# Side-chain changes in a minibinder against phosphoglycerate mutase

The binder covers a patch of phosphoglycerate mutase from Burkholderiales where strands bearing leucine, threonine and arginine lie beside the end of a helix and its adjoining loop. This surface offers both side chains to pack against and backbone groups available for hydrogen bonding.

Target sequence: MAATRLTLIRHGETDWNHSARIQGHTDIPLNARGRQQAGRMAQALADSAPDVIYSSDLQRAWQTAQALQETTSAPLLPNADLRERCFGVLQGQTIEQICAQDATLAKAFKSRDAAYRPPGGESMQMFRDRVLHAVDQLAARHAGQHIVLVAHGGVLDILYRHAAGLDLQVSRSWVIENTSIHRMLWAAGTLTLLAWGDVAHLDALAETAPQHYV

The binder has 91 residues and meets the target with its third and fourth helices.

Starting sequence: MRFYEPRVRRLAEEMRERDREAYEIYREFERIAEILKDDERLNRQAEAILDYYEEQGKIREFFRILHETFYNNLKHHPKLSHLAKAFRRYR

Structure prediction before any mutation:
Amino acid sequence: MAATRLTLIRHGETDWNHSARIQGHTDIPLNARGRQQAGRMAQALADSAPDVIYSSDLQRAWQTAQALQETTSAPLLPNADLRERCFGVLQGQTIEQICAQDATLAKAFKSRDAAYRPPGGESMQMFRDRVLHAVDQLAARHAGQHIVLVAHGGVLDILYRHAAGLDLQVSRSWVIENTSIHRMLWAAGTLTLLAWGDVAHLDALAETAPQHYV
Amino acid sequence: MRFYEPRVRRLAEEMRERDREAYEIYREFERIAEILKDDERLNRQAEAILDYYEEQGKIREFFRILHETFYNNLKHHPKLSHLAKAFRRYR
């Protein structure tokens, strides 16, 4: 029937993106560069006001969404089901620290075993199911409308894989930068990729270290 | 069945002389779509892409996205991925 247009946005940069620390549900705010990125993203979308902005309730996503609310005046609503994967005990650690401390844990994490659940966290399978259910529900409420979802690298990765028909084991070759803009269409449970990885609003910003979106 | 095909072919023929690069992207897409012709989910996605872009008038972007969608499905196909190396990527 009527389709829902989705604009997907990864939150702006945090200090833990820069230091390659696993964030998950740890509530790290945007850094100064992340706030600049969010402002540029919001200006790029100023003339394309959505009907609603939904955001993960974690500060880094919420602060990014607030910039868009300011330029579009669209309603902004939090949704905890748009949070990044919960990594439990791994949160706050770097991949190097995990590898140095626990070979079994490092092997499980590096293999990307979809069923592996870090203590206190989510498996990739649990995370995927949460994200897909949330997006399905939100999109179904807004048939014929345009909504924005401000979320996290893992969330956008799940949505890309779902639209592309890729399982969780496929190595990622697509890029998800801070404040990158992605577009999808949702119709009757089918999610379709329309555009991916728009970062034109970031032109002339200095390049950063490789990004980590956990 | 590829219900979108007559519409897509019509758009491509309108462009044949006006935008050679976009027409070449269409030809690549068509070859991949023949390989994946029985994928009903992918056919529905092609229809959604067509419906969206018909209102936008951005025909080159339409063919690029359509090709990218089918190319990714071929590249990561459980049985047919080896065929992907015969095709280009476009941006």

All structures and shifts in binding described here come from computation, not from measurement. Each variant is made from, and compared with, the parent, meaning the best design up to that point.

## Y52→L + N73→D

In helix 3, binder Y52 rests against target R5 and L194, while in helix 4, N73 hydrogen-bonds to the backbone of target A164. Changing them to leucine and aspartate is predicted to be harmful. No reliable binding arrangement emerges, and the effects of the smaller side chain and the added charge cannot be separated.

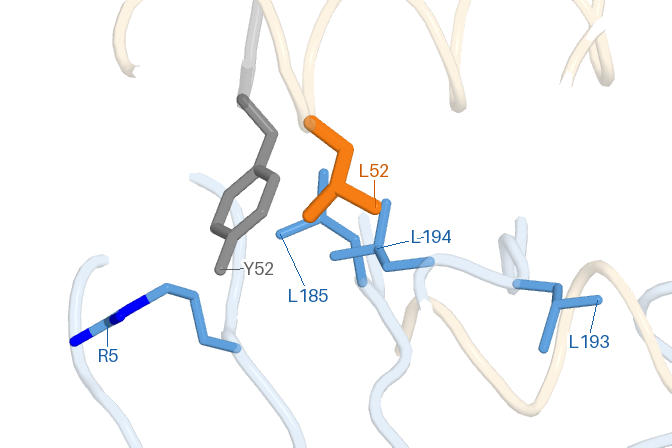
Y52→L is overlaid on the parent's pose, with the old side chain gray, the new one orange, and target R5, L185, L193 and L194 blue. Throughout, dashed lines are the polar contacts of just the one model drawn; the text goes by what most predictions agree on, which may be fewer bonds.

## F62→A

Alanine replaces binder F62, a helix 4 residue with no lasting target contact. The variant ranks higher and becomes the parent. Alanine does not engage the target either, so the contacts leave the gain unexplained.

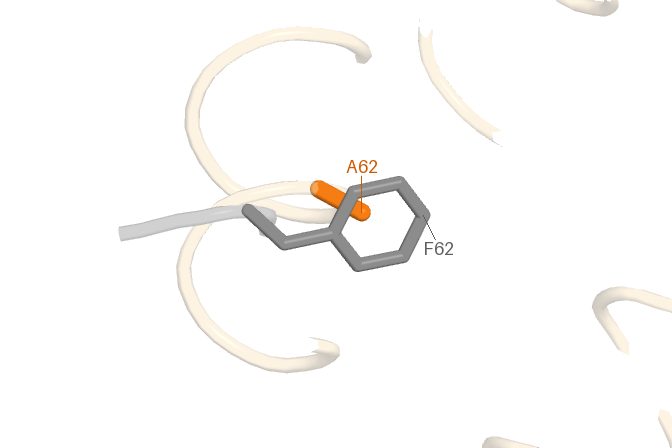
F62→A is shown, with no target residue near enough to draw.

## N72→Y

Binder N72, in helix 4, only brushes target Y160 and L166. Tyrosine here is predicted to be very harmful. The binder can no longer be placed with confidence, perhaps because the ring needs more room than this site offers.

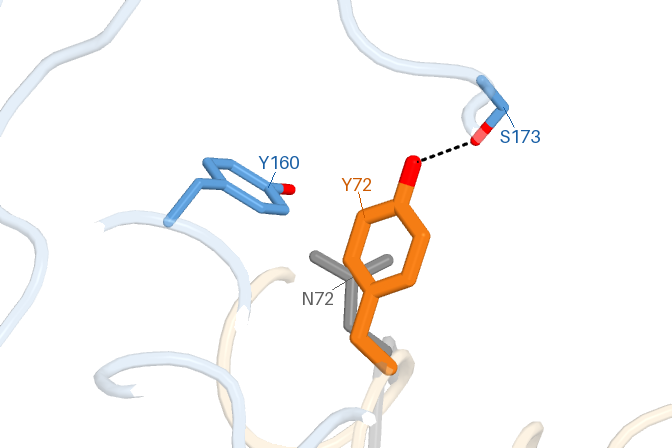
N72→Y appears beside target Y160 and S173.

## Y52→A

In the current parent, binder Y52 lies against target L185 and L194. With alanine in its place, the design ranks lower. Its modelled position is uncertain, and a methyl group is probably too small to cover these leucines.

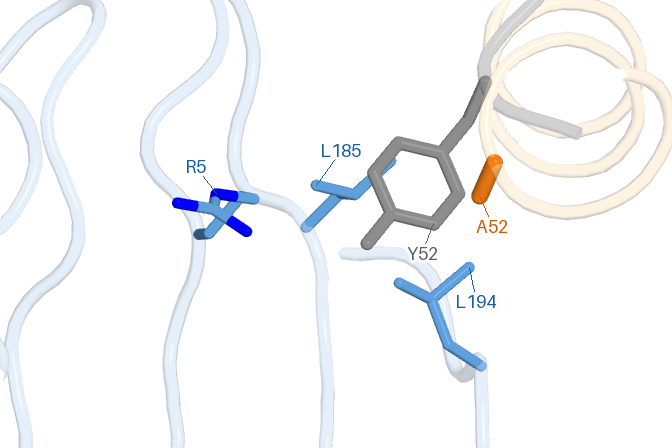
Y52→A is shown with target R5, L185 and L194.

## Q45→D + H76→I

Binder Q45, in helix 3, hydrogen-bonds to the backbone of target A163 and L191 and leans on T192. Binder H76, in helix 4, meets target L166 and V170. The variant with aspartate and isoleucine ranks far lower. It yields no dependable complex. Aspartate is shorter than glutamine and lacks its amide donor, but either change could be responsible.

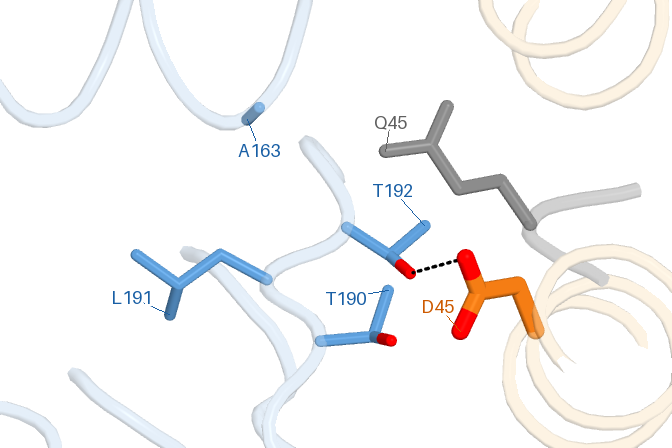
Q45→D is drawn among target A163, T190, L191 and T192.

## Q45→M

Methionine replaces binder Q45, the residue bridging the backbone of target A163 and L191. This single change is predicted to be harmful. The binding geometry becomes unclear. Methionine has similar reach but no amide, which suggests that the hydrogen bonding matters.

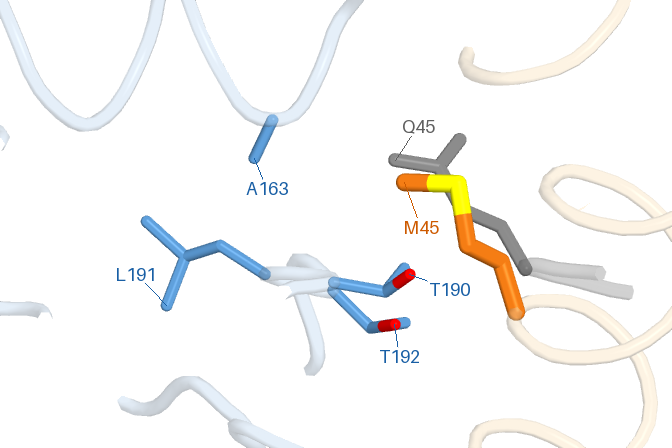
Q45→M is drawn among target A163, T190, L191 and T192.

## R41→M

Binder R41, in helix 3, grazes the target from H162 to G165, where a helix ends. The methionine variant ranks lower, and its placement is unresolved. Arginine plausibly suits the exposed carbonyls of a helix end better than a nonpolar side chain does.

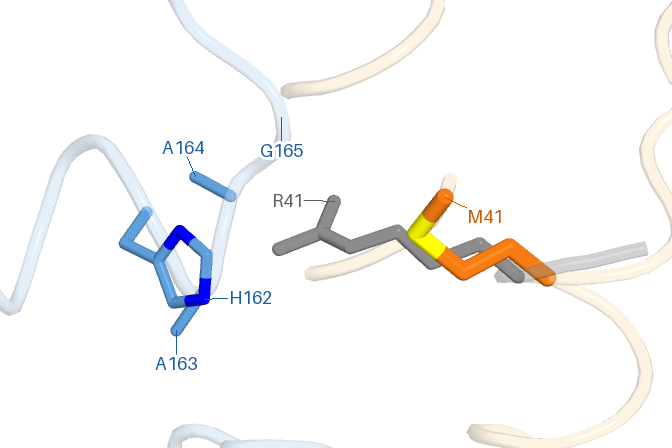
R41→M is overlaid on the parent's pose near target H162, A163, A164 and G165.

## K75→H

Histidine replaces binder K75, which sits in helix 4 without a persistent target contact. The change is predicted to be very helpful and is carried forward. H75 also forms no steady contact, so direct interactions do not account for the improvement.

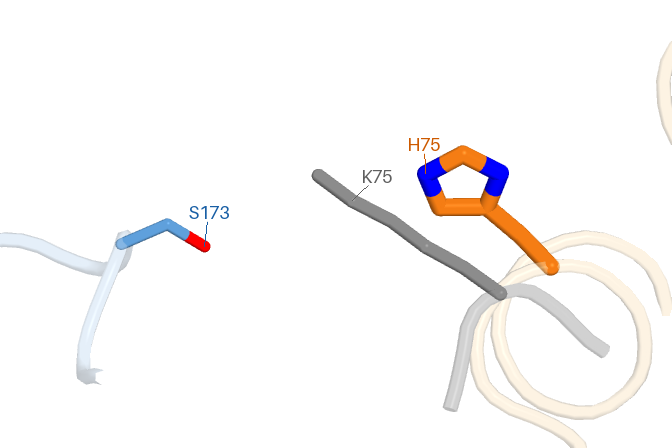
K75→H appears with target S173.

## R41→L + Q45→L

Binder R41 now hydrogen-bonds to the backbone of target A163, while binder Q45 keeps its links to target A163, L191 and T192. With leucine at both positions, the design ranks far lower. No trustworthy pose results. Leucine side chains cannot form hydrogen bonds, a likely cause, though each position's share is unknown.

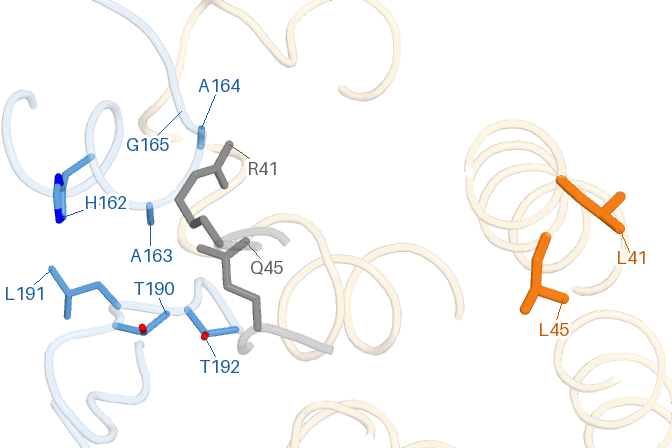
R41→L + Q45→L is overlaid on the parent's pose beside target H162 to G165 and T190 to T192.

## N73→M

In this parent, binder N73 makes only glancing contact with target A164. Methionine is predicted to be strongly harmful here. It touches A164 just as lightly, and binder H76 gains packing against target V170, so the contacts offer no clear reason for the drop.

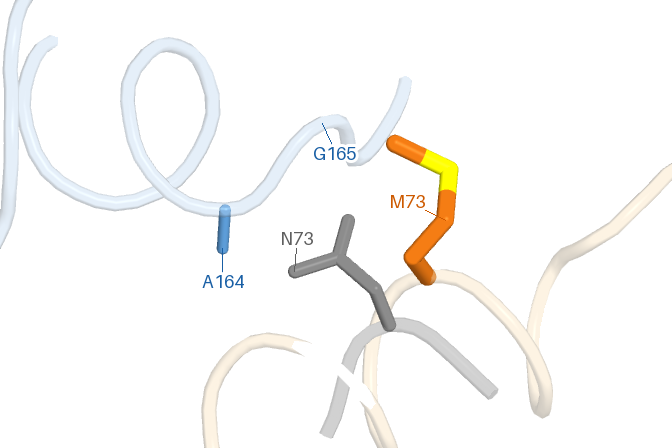
N73→M is shown near target A164 and G165.

## A48→I + I65→V

Binder A48, in helix 3, scarcely reaches target L185 and T192, and binder I65, in helix 4, skims target L193 and L194. Isoleucine and valine together rank higher, and both pass into the parent. I48 packs against target L185, A187 and T190, while V65 settles on target L194. A closer nonpolar fit to the strands probably helps, though neither change can be credited alone.

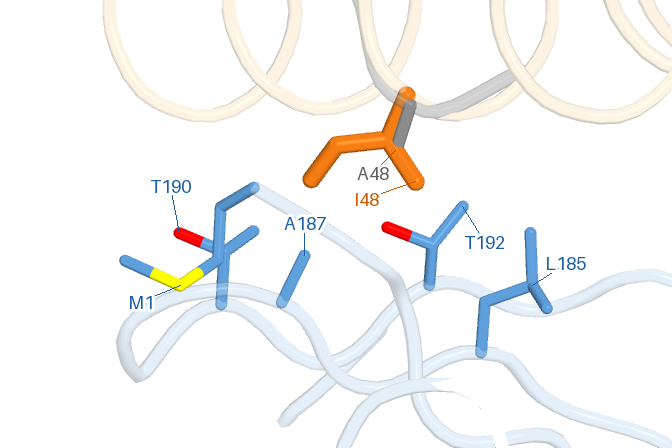
A48→I is drawn with target M1, L185, A187, T190 and T192.

## Y52→F

Binder Y52 now hydrogen-bonds to target R5 and packs against R5, L185 and L194. Removing its hydroxyl is predicted to be harmless, with no clear gain, so the parent keeps tyrosine. Phenylalanine preserves the packing without the hydrogen bond, implying that the ring is the important part.

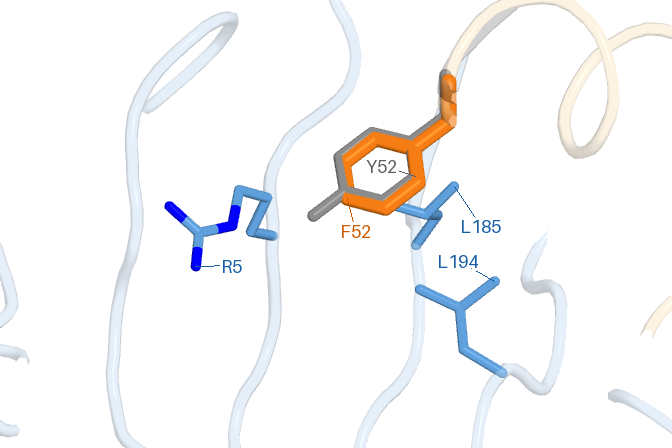
Y52→F appears against target R5, L185 and L194.

## I48→N + V65→A

Binder I48 covers target L185, A187 and T190, and binder V65 touches target L194. Asparagine and alanine at these positions rank far lower. N48 packs against target L185 and T192 and hydrogen-bonds to the latter, while A65 hardly reaches L194. Binder N72 also gains a hydrogen bond to target Y160. The new polar contacts apparently cannot make up for the lost nonpolar packing.

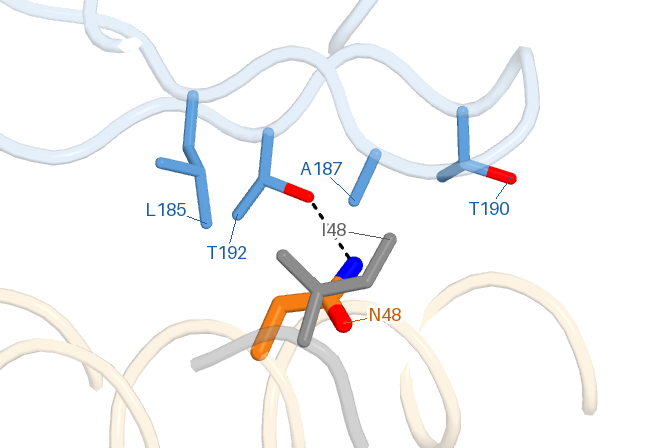
I48→N is shown with target L185, A187, T190 and T192.

## I49→F + Y52→E

In helix 3, binder I49 sits on target T192, and binder Y52 engages target R5, L185 and L194. Changing them to phenylalanine and glutamate is predicted to be highly harmful. The complex cannot be modelled reliably. Glutamate might pair with target R5, but it brings a charge beside leucines, and phenylalanine may crowd the strand.

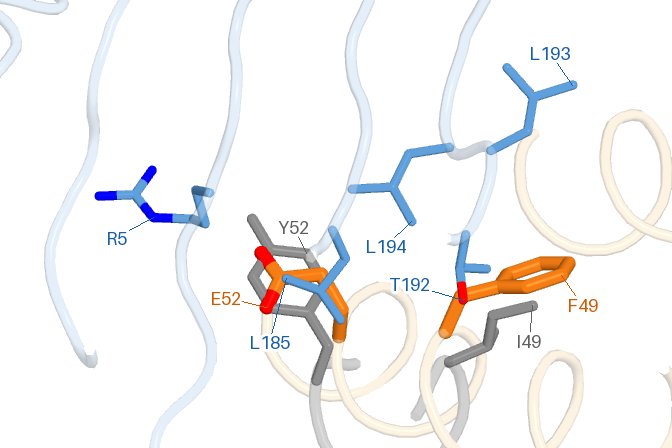
I49→F + Y52→E is drawn with target R5, L185, T192, L193 and L194.

## N73→L

Leucine replaces binder N73, which lightly touches target A164. The variant ranks about level with the parent and is not kept. L73 packs against A164, and other contacts shift. Binder R41 and I49 gain packing with target G165 and L194, respectively, and binder T69 hydrogen-bonds to the backbone of target L193. Meanwhile, binder Y52 and Y53 lose their packing with target L194, as does binder H76 with target L166. These gains and losses may cancel.

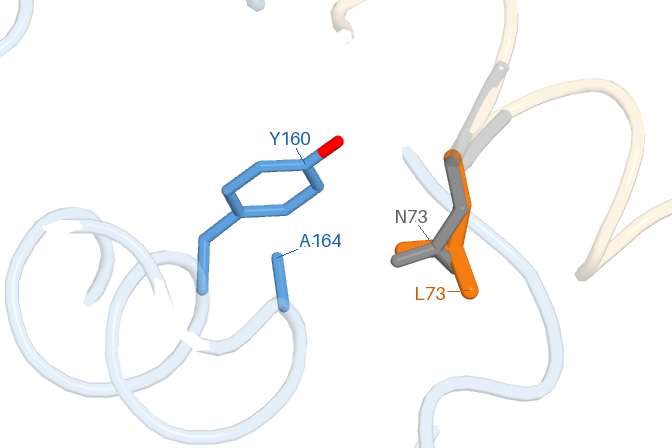
N73→L is shown near target Y160 and A164, with the parent overlaid on the new pose.

## Y53→K

Binder Y53, in helix 3, rests on target L194. A change to lysine is predicted to be harmful. K53 holds no stable target contact, presumably because a flexible, charged chain covers leucine less well than a ring.

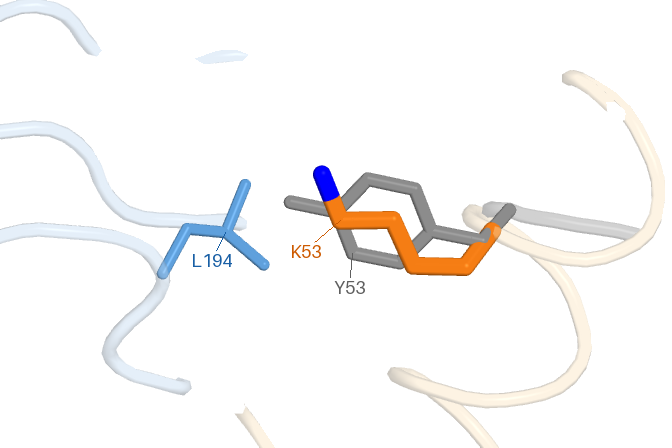
Y53→K appears beside target L194.

## Q56→E

Glutamate replaces binder Q56, a helix 3 residue with no sustained target contact. The ranking is essentially unchanged, and the parent stays. E56 likewise remains unengaged, which may be why the charge is tolerated.

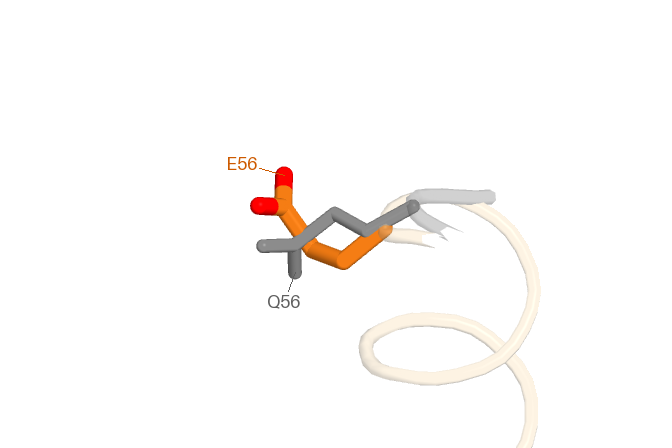
Q56→E is shown, with no target residue within drawing range.

## The resulting design and the target's preferences

The best design carries A48→I + F62→A + I65→V + K75→H. It ranks far higher than the start, and its interface is predicted with confidence.

Final sequence: MRFYEPRVRRLAEEMRERDREAYEIYREFERIAEILKDDERLNRQAEIILDYYEEQGKIREAFRVLHETFYNNLHHHPKLSHLAKAFRRYR

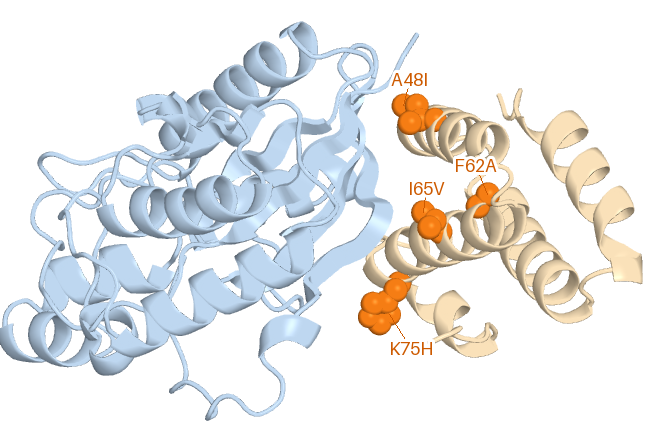
The final complex shows the target in pale blue and the binder in pale orange, with side chains that differ from the start as orange spheres.

The predictions favor a binder that offers hydrogen-bond donors to the target's exposed backbone. Binder R41 and Q45 do this at target A163, with Q45 also reaching target L191, and methionine at either position ranks lower. Binder R44 hydrogen-bonds to target T190 and binder H76 covers target L166, though neither is tested alone.

Over the strands, the predictions favor nonpolar packing: an aromatic ring at binder position 52 against target R5, L185 and L194, tyrosine at binder position 53, and the pairing of binder I48 and V65, with I49 resting on target T192. Binder A62 and H75 are also preferred, for reasons the contacts do not reveal.

On the same computed evidence, a binder should avoid nonpolar replacements at 41 and 45, loss of the rings at 52 and 53, a polar residue at 48 combined with a small one at 65, tyrosine at 72, and methionine at 73, even though leucine is tolerated there.